# Nanobody mutations against a PqqD family protein

The target is a PqqD family protein from Micromonosporaceae.

Target sequence: MTGAAEPVYRVAPAGTAWRRAGDEIVVLDTTSSVYFGLDRSGALLWTRLVDGATSTELVAALTADTPVPAERAVADVRRFLDALLHHGLIQST

Starting nanobody, numbered sequentially along the chain: QVQLVETGGGLVQPGGSLRLSCTASGFLLKSYDVTWYRQAPGKQRELVAVIGHMINNTNYTDSVRGRFTISRDNTKNMVYLQMNSLKPEDTAVYYCNVPELGSWGQGTQVTVSS

Predicted structure:
């Protein structure tokens, strides 16, 4: 196993569909037929997660888009990732 | 100056519906989790509903689950509480709150006649 590499998070390849609606994204869990709305910031992070991203990369993307304190961005990304993991919309490697 | 204002309360019959609104001035609600609390006379304030920011994940206290819906409209800088199938025990002053900022509104009275 390699050293202390950060986990890479990625949109779950099975059971997840999504589409952009303006600045926002609608995500469908196709196994439960539950929809989730992502606002502009959530949509920004989601598009990174489609290709795979670490928490550090997500924080950088969020702070580049929105001028917020670093601790706020870290907390926001962690809560966002936790919610997505809880609903089975993303996975880590 | 940051402020939250609740509107939409009133008198309604059991089984009726109301939609409460929370408007913010001085800051953007889109950047924060928003909660609704309620307080009946002589009781402690009770969490009712939470909506996250970035993803519209929601959570509710058990007594309102399936009857109440929290939502947000970031273009209007507003958060709503849709209350359906209202019961006399839902009678309370309802408050919106942004926990991160410790900001509270003055509240809006909801009265469900028995």
């Amino acid at each position: 196993m390699t050293g202390a590499a950060e986990p890479v998070y990625r949109v779950a390849p099975a059971g997840t569909a999504w589409r952009r609606a303006g600045d926002e994204i609608v995500v469908l869990d196709t196994t439960s037929s539950v929809y989730f709305g992502l606002d502009r910031s959530g949509a920004l992070l989601w598009t990174r997660l489609v290709d795979g991203a670490t928490s550090t990369e997500l924080v950088a993307a969020l702070t580049a888009d929105t001028p917020v304190p670093a601790e706020r961005a870290v907390a926001d990304v962690r809560r966002f990732l936790d919610a997505l993991l809880h609903h089975g919309l993303i996975q880590s490697t | 100056q940051v402020q939250l204002v609740e509107t939409g309360g009133g008198l309604v019959q059991p089984g009726g519906s109301l939609r409460l609104s929370c408007t913010a001035s001085g800051f953007l609600l889109k950047s924060y989790d928003v909660t609704w609390y309620r307080q009946a006379p002589g009781k402690q304030r009770e969490l009712v509903a939470v909506i996250g920011h970035m993803i519209n994940n929601t959570n509710y206290t058990d007594s309102v689950r399936g009857r109440f819906t929290i939502s947000r409209d970031n273009t209007k800088n507003m958060v709503y509480l849709q209350m359906n199938s209202l019961k006399p025990e839902d009678t309370a002053v309802y408050y919106c709150n942004v926990p991160e900022l410790g900001s509270w509104g003055q509240g809006t009275q909801v009265t469900v006649s028995s």

All structures here, and all verdicts on how a mutation affects binding, come from computation rather than measurement.

Round 1. M54D replaces a CDR2 methionine that lies among target Ser41, Gly42, Leu45, Asp76 and Phe80 and shares a backbone hydrogen bond with target Asp39. M54D is a predicted loss for binding, and the starting design remains the running best. The variant cannot be placed reliably on the target. A carboxylate is probably ill suited to a partly nonpolar pocket bordered by target Asp76.

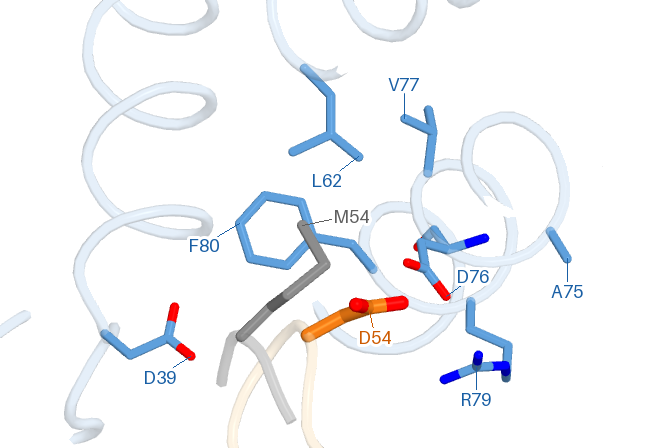
M54D laid onto the earlier design's pose, with the old side chain gray, the new one orange and target residues, including Asp39, Asp76 and Phe80, blue. Throughout, dashed lines are the polar contacts of just the one model drawn; the text counts only contacts that most of the models share.

Round 2. E100T changes a CDR3 glutamate that rests against target Arg72 and forms a salt bridge with it. Judged against the running best, E100T confers greatly improved predicted binding, and it is carried forward. Thr100 sits against target Ala75, while binder Asp33 and Pro99 gain packing against target Arg79. A small, uncharged side chain may let the loops settle onto this helix, which seems worth more than the salt bridge.

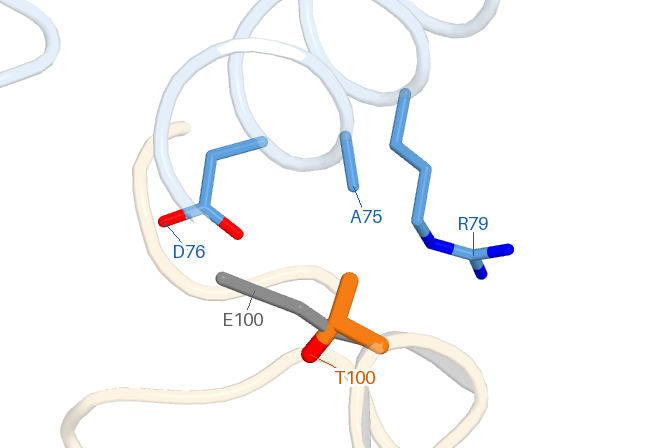
E100T near target Ala75, Asp76 and Arg79, with the old binder laid onto the new pose.

Round 3. M54F/N56I/N59G alters three CDR2 residues: Met54 in its pocket, Asn56, which hydrogen-bonds to the backbone of target Gly37, and Asn59, which hydrogen-bonds to target His86. The variant, set against the running best, is predicted to be a much weaker binder and is dropped. No dependable model of the complex emerges. A rigid ring in the pocket and the removal of two polar side chains could each contribute.

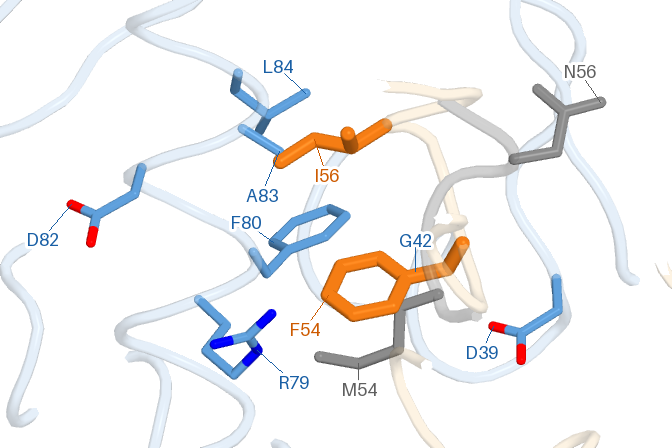
M54F and N56I laid onto the earlier design's pose, near target Asp39, Gly42, Phe80 and Ala83.

Round 4. S31N/T58P changes Ser31 in CDR1, whose backbone hydrogen-bonds to target Arg72, and Thr58 in CDR2, which only grazes target His87. For this variant, the modelled interface binds worse, so neither mutation is kept. Asn31 retains the backbone bond, and Pro58 makes no lasting contact. Binder Asn56 loses its packing and one hydrogen bond with target Gly37, and binder Thr100 leaves target Ala75. Proline may distort CDR2, though its effect is not isolated.

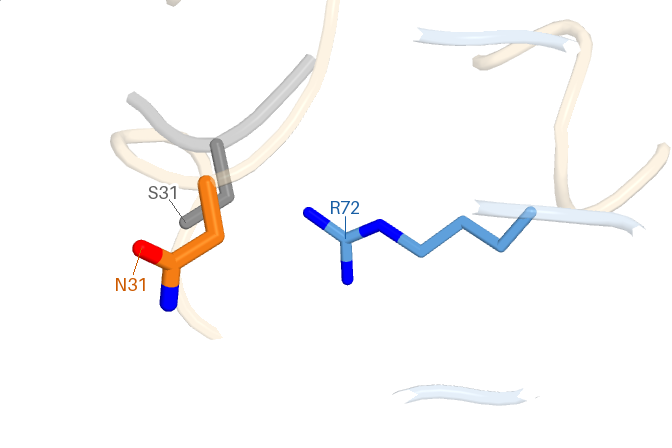
S31N beside target Arg72.

Round 5. D33P/N56E/T100D replaces Asp33, the CDR1 salt-bridge partner of target Arg79, along with Asn56 on target Gly37 and Thr100 on target Ala75. With these mutations, the binder's predicted hold on the target loosens sharply, and the running best stands. Pro33 still touches target Arg79 and Asp100 takes over the salt bridge, but binder Pro99 loses contact with that arginine. Glu56 keeps only the backbone pairing with target Gly37. The relocated salt bridge apparently cannot offset the combined losses.

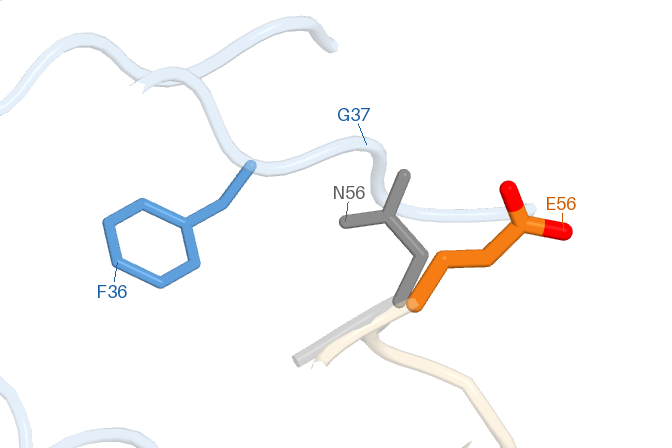
N56E beside target Phe36 and Gly37.

Round 6. M54L/P99Q changes the pocket residue Met54 and CDR3's Pro99, which leans on target Arg79. Compared with the running best, the pair produces much looser computed binding and is set aside. Leu54 keeps most pocket contacts but misses target Leu45, Gln99 has no consistent partner, and binder Thr100 loses target Ala75. Leucine may lack methionine's reach, and proline may help hold CDR3 against the helix.

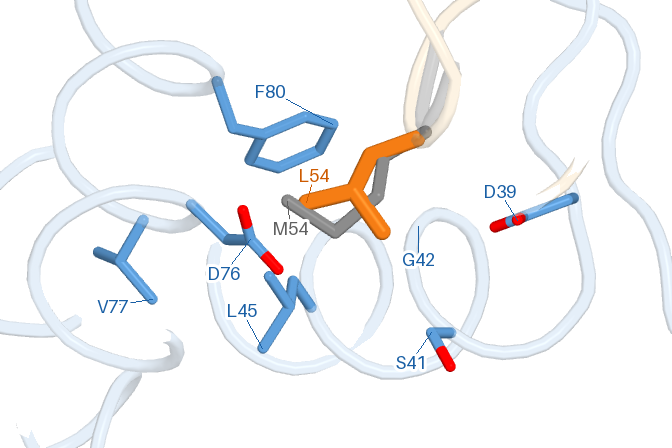
M54L among target Ser41, Gly42, Leu45, Asp76 and Phe80.

Round 7. M54I/N56G alters the two binder residues whose backbones pair with target Asp39 and Gly37, respectively. M54I/N56G is a large predicted loss for binding and is not adopted. The variant's position on the target is uncertain. Isoleucine branches close to the backbone and may fit the pocket poorly, while glycine may make the paired segment too flexible.

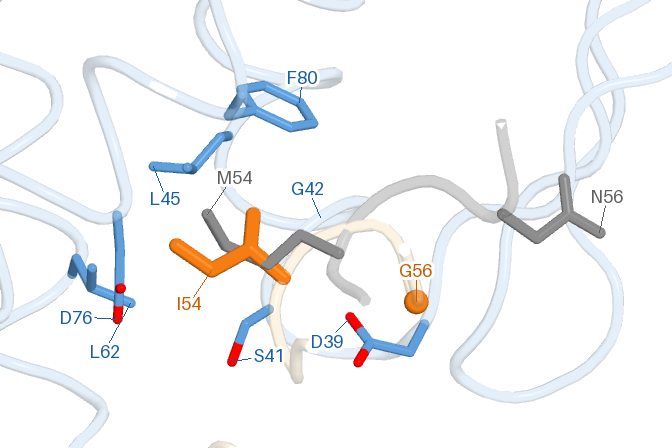
M54I and N56G with target Asp39, Leu45, Asp76 and Phe80.

Round 8. D33P/N56P/T100D again replaces the binder residues that meet target Arg79, Gly37 and Ala75. Judged against the running best, it confers greatly diminished predicted binding and is discarded. No trustworthy binding arrangement is found. Proline has no backbone NH and could disrupt the pairing at binder position 56, but the other two mutations also appear in round 5 and may share the blame.

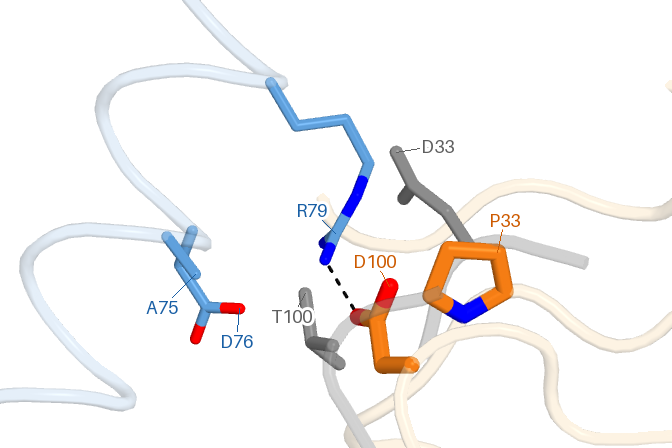
T100D and D33P near target Ala75, Asp76 and Arg79.

Round 9. T100R puts a long, positive side chain where the binder's threonine touches target Ala75. The T100R variant, set against the running best, is expected to be a far weaker binder, so Thr100 stays. Its contacts cannot be assigned with confidence. Arginine may be crowded here, or repelled by target Arg72 and Arg79. Together with round 2, this suggests that long side chains of either charge suit the position poorly.

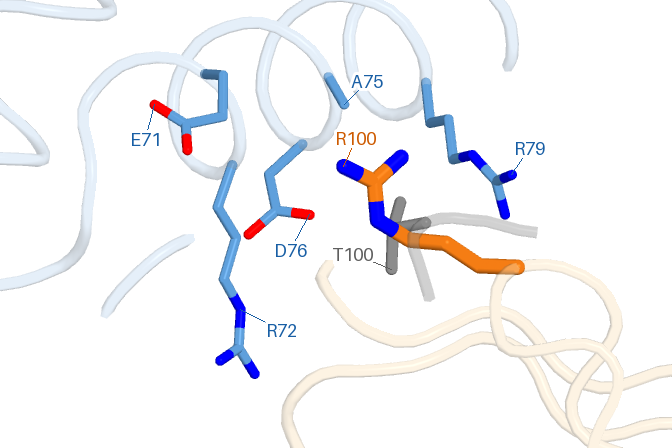
T100R near target Glu71, Arg72, Ala75 and Arg79.

Round 10. I55L/N56R/N57D changes three consecutive CDR2 residues. Ile55 contacts target Phe36, Leu38 and Phe80, Asn56 pairs with target Gly37, and Asn57 lies against target Phe36 and His87. For this variant, the modelled interface binds better, and all three mutations enter the running best. Leu55 additionally reaches target Ala83 and Leu84. Arg56 gives up one hydrogen bond to target Gly37 but keeps the backbone pairing, touches target Asp39 and forms a salt bridge with target Glu24. Asp57 adds a hydrogen bond to target His87. Fuller nonpolar packing and better charge matching are both plausible causes, though no mutation can be credited alone.

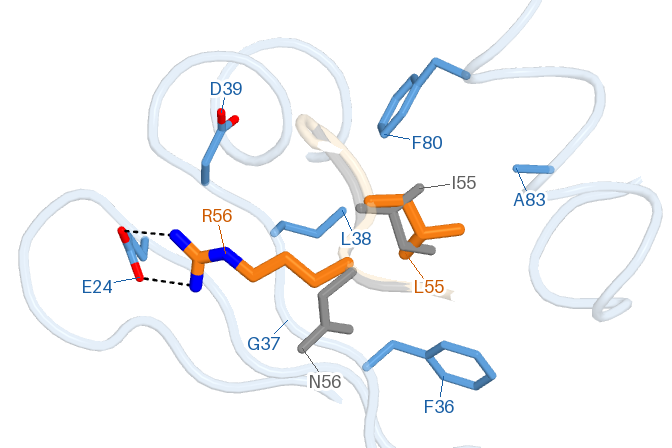
I55L and N56R with target Glu24, Phe36, Leu38, Asp39, Phe80 and Ala83.

Round 11. D33Y/T35S/L55G replaces Asp33, salt-bridged to target Arg79, Thr35, which just brushes that arginine, and Leu55, which covers the nonpolar patch around target Phe80. With these mutations, the binder's computed hold loosens greatly, and none is retained. The complex has no well-defined model. Glycine probably leaves the patch unfilled, and tyrosine cannot supply the salt bridge.

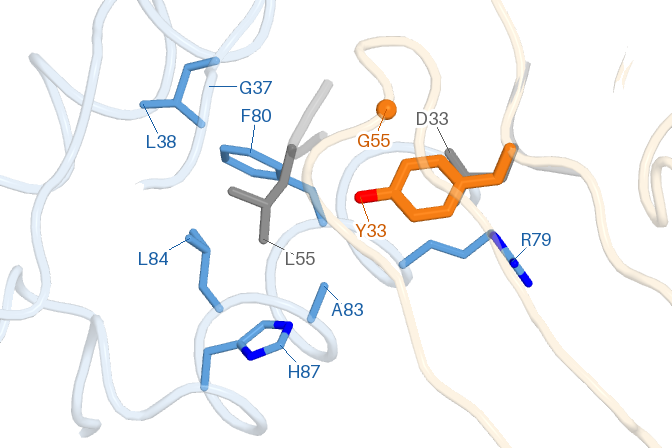
L55G and D33Y laid onto the earlier design's pose, near target Leu38, Arg79, Phe80 and Leu84.

Round 12. R56Y replaces the binder arginine that pairs with target Glu24 and lies along target Gly37 and Asp39. Compared with the running best, R56Y produces looser predicted binding, so Arg56 stays. Tyr56 preserves the backbone pairing and adds packing against target Glu24 and Leu38, but a hydrogen bond replaces the salt bridge. Beside two acidic target residues, positive charge seems more useful than extra contact surface.

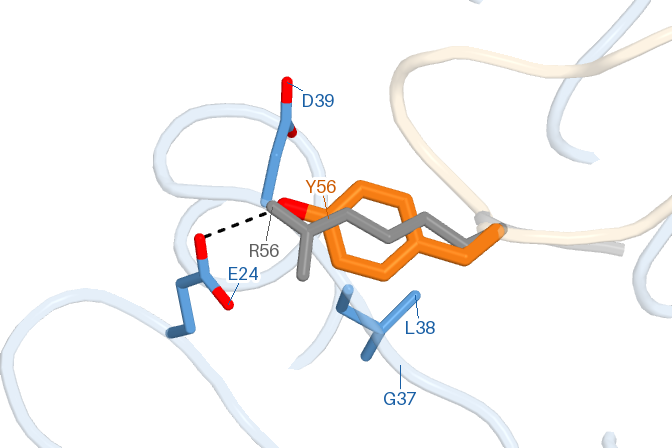
R56Y with target Glu24, Gly37, Leu38 and Asp39.

Round 13. M54Y/D57H puts aromatic rings in place of Met54 in the pocket and Asp57, which contacts target Phe36 and His87. The variant, set against the running best, is modelled as a much weaker binder and is dropped. Yet Tyr54 adds contacts with target Gly42 and Leu62 and a hydrogen bond to target Asp76, while His57 keeps the old contacts and adds target Ala83. These contacts do not explain the result.

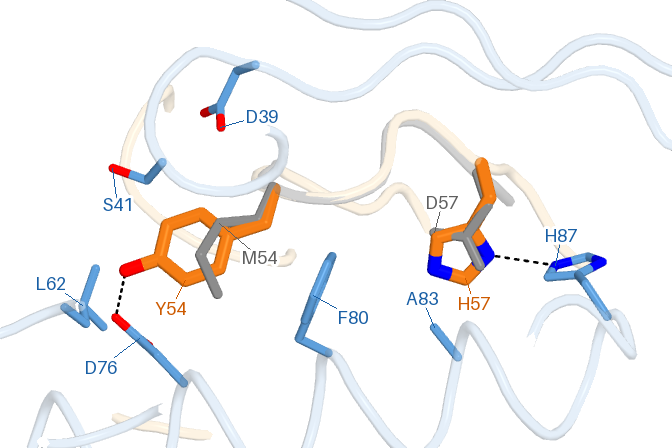
M54Y and D57H with target Leu62, Asp76, Phe80, Ala83 and His87.

Round 14. S31E/D57S changes Ser31, bonded through its backbone to target Arg72, and Asp57, which touches target Phe36 and hydrogen-bonds to target His87. S31E/D57S is a predicted gain for binding, and both mutations are carried forward. Glu31 keeps the backbone bond, Ser57 touches both rings without the hydrogen bond, and binder Met54 gains packing against target Asp39. Glutamate might benefit from the nearby arginine's charge, or serine might fit more easily, but the contacts single out neither cause.

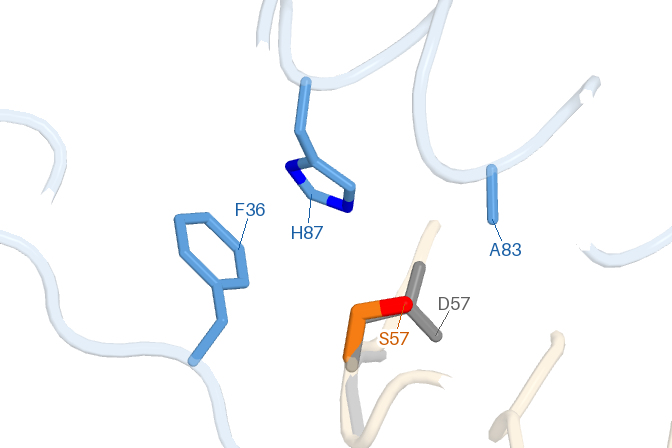
D57S beside target Phe36, Ala83 and His87.

Round 15. N59R replaces the binder asparagine that rests on target His86 and hydrogen-bonds to it. Judged against the running best, N59R confers essentially no change in predicted binding, and Asn59 is kept. Arg59 still touches the histidine but lacks the hydrogen bond, suggesting that this bond is dispensable or that the longer side chain compensates for it.

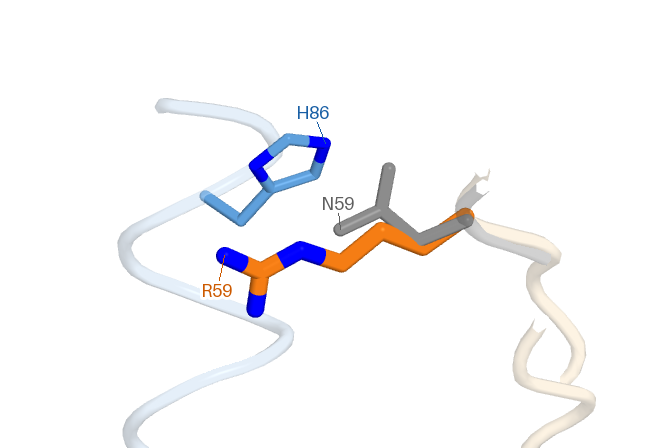
N59R beside target His86.

Round 16. T35S/M54L/L55S alters Thr35, in marginal contact with target Arg79, and the Met54 and Leu55 pair, both of which meet target Phe80. For this variant, the interface is predicted to bind far worse, leaving the running best in place. No convincing placement is obtained. Serine likely sacrifices nonpolar packing at position 55, and leucine at 54 may again fall short of target Leu45.

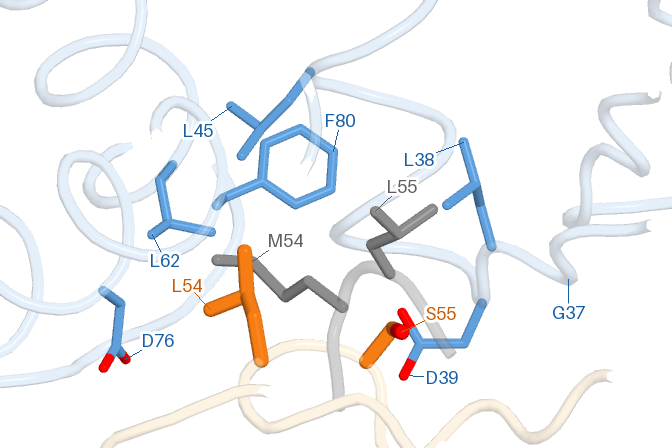
M54L and L55S with target Leu38, Leu45, Asp76 and Phe80.

Round 17. L55V/N59V changes Leu55, which spans target Phe36, Leu38, Phe80, Ala83 and Leu84, and Asn59, the partner of target His86. With L55V/N59V, the binder's predicted hold loosens, and neither mutation is adopted. Val55 no longer reaches target Phe36, Val59 touches target His86 without a hydrogen bond, and binder Arg56 loses contact with target Asp39. Because losing that hydrogen bond is tolerated in round 15, the shorter side chain at 55 is the likelier cause, though it is not tested alone.

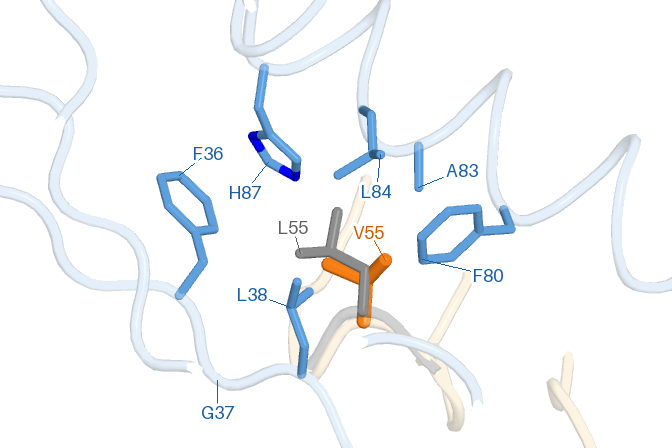
L55V among target Phe36, Leu38, Phe80, Ala83 and Leu84.

The overall best is the round 14 design, which carries S31E/I55L/N56R/N57S/E100T relative to the start. It is predicted to bind far better than the starting nanobody, and its interface is modelled with confidence.

Final sequence: QVQLVETGGGLVQPGGSLRLSCTASGFLLKEYDVTWYRQAPGKQRELVAVIGHMLRSTNYTDSVRGRFTISRDNTKNMVYLQMNSLKPEDTAVYYCNVPTLGSWGQGTQVTVSS

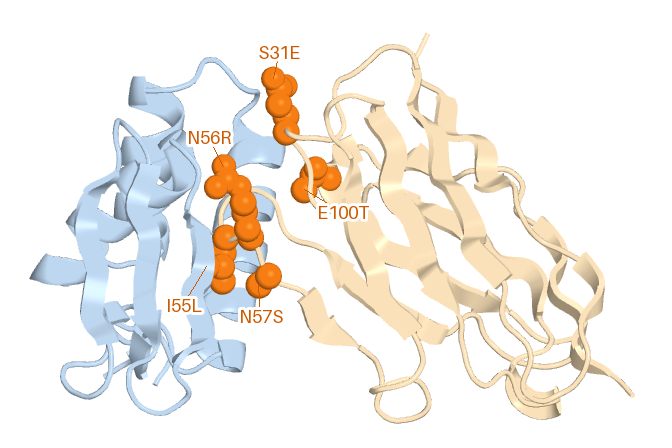
The whole final complex, with the target pale blue, the binder pale orange and the side chains that differ from the start as orange spheres.

The predictions favor a binder anchored by CDR2, with the backbones of positions 54 and 56 hydrogen-bonded to target Asp39 and Gly37. At 54 they favor methionine, whose slim, flexible chain reaches target Leu45 and Phe80. At 55 they favor a nonpolar side chain such as leucine, long enough to span from target Phe36 to Leu84. At 56, arginine facing target Glu24 is preferred to tyrosine. A small serine at 57 fits beside target Phe36 and His87, while position 59 accepts asparagine or arginine against target His86.

Along the target helix bearing Arg72, Ala75 and Arg79, the predictions favor a small, neutral threonine at binder position 100, the one gain traced to a single mutation. The best design also keeps Asp33 and Pro99 against target Arg79, and meets target Arg72 with Tyr32 and the backbone of Glu31.

The predictions argue most directly against aspartate at binder position 54 and long, charged side chains at 100. On the less certain evidence of combined mutations, they also disfavor branched or aromatic residues at 54, smaller residues at 55, proline at 56 or 58, and replacing Asp33 or Pro99. An added contact or salt bridge does not by itself mean tighter predicted binding to this target.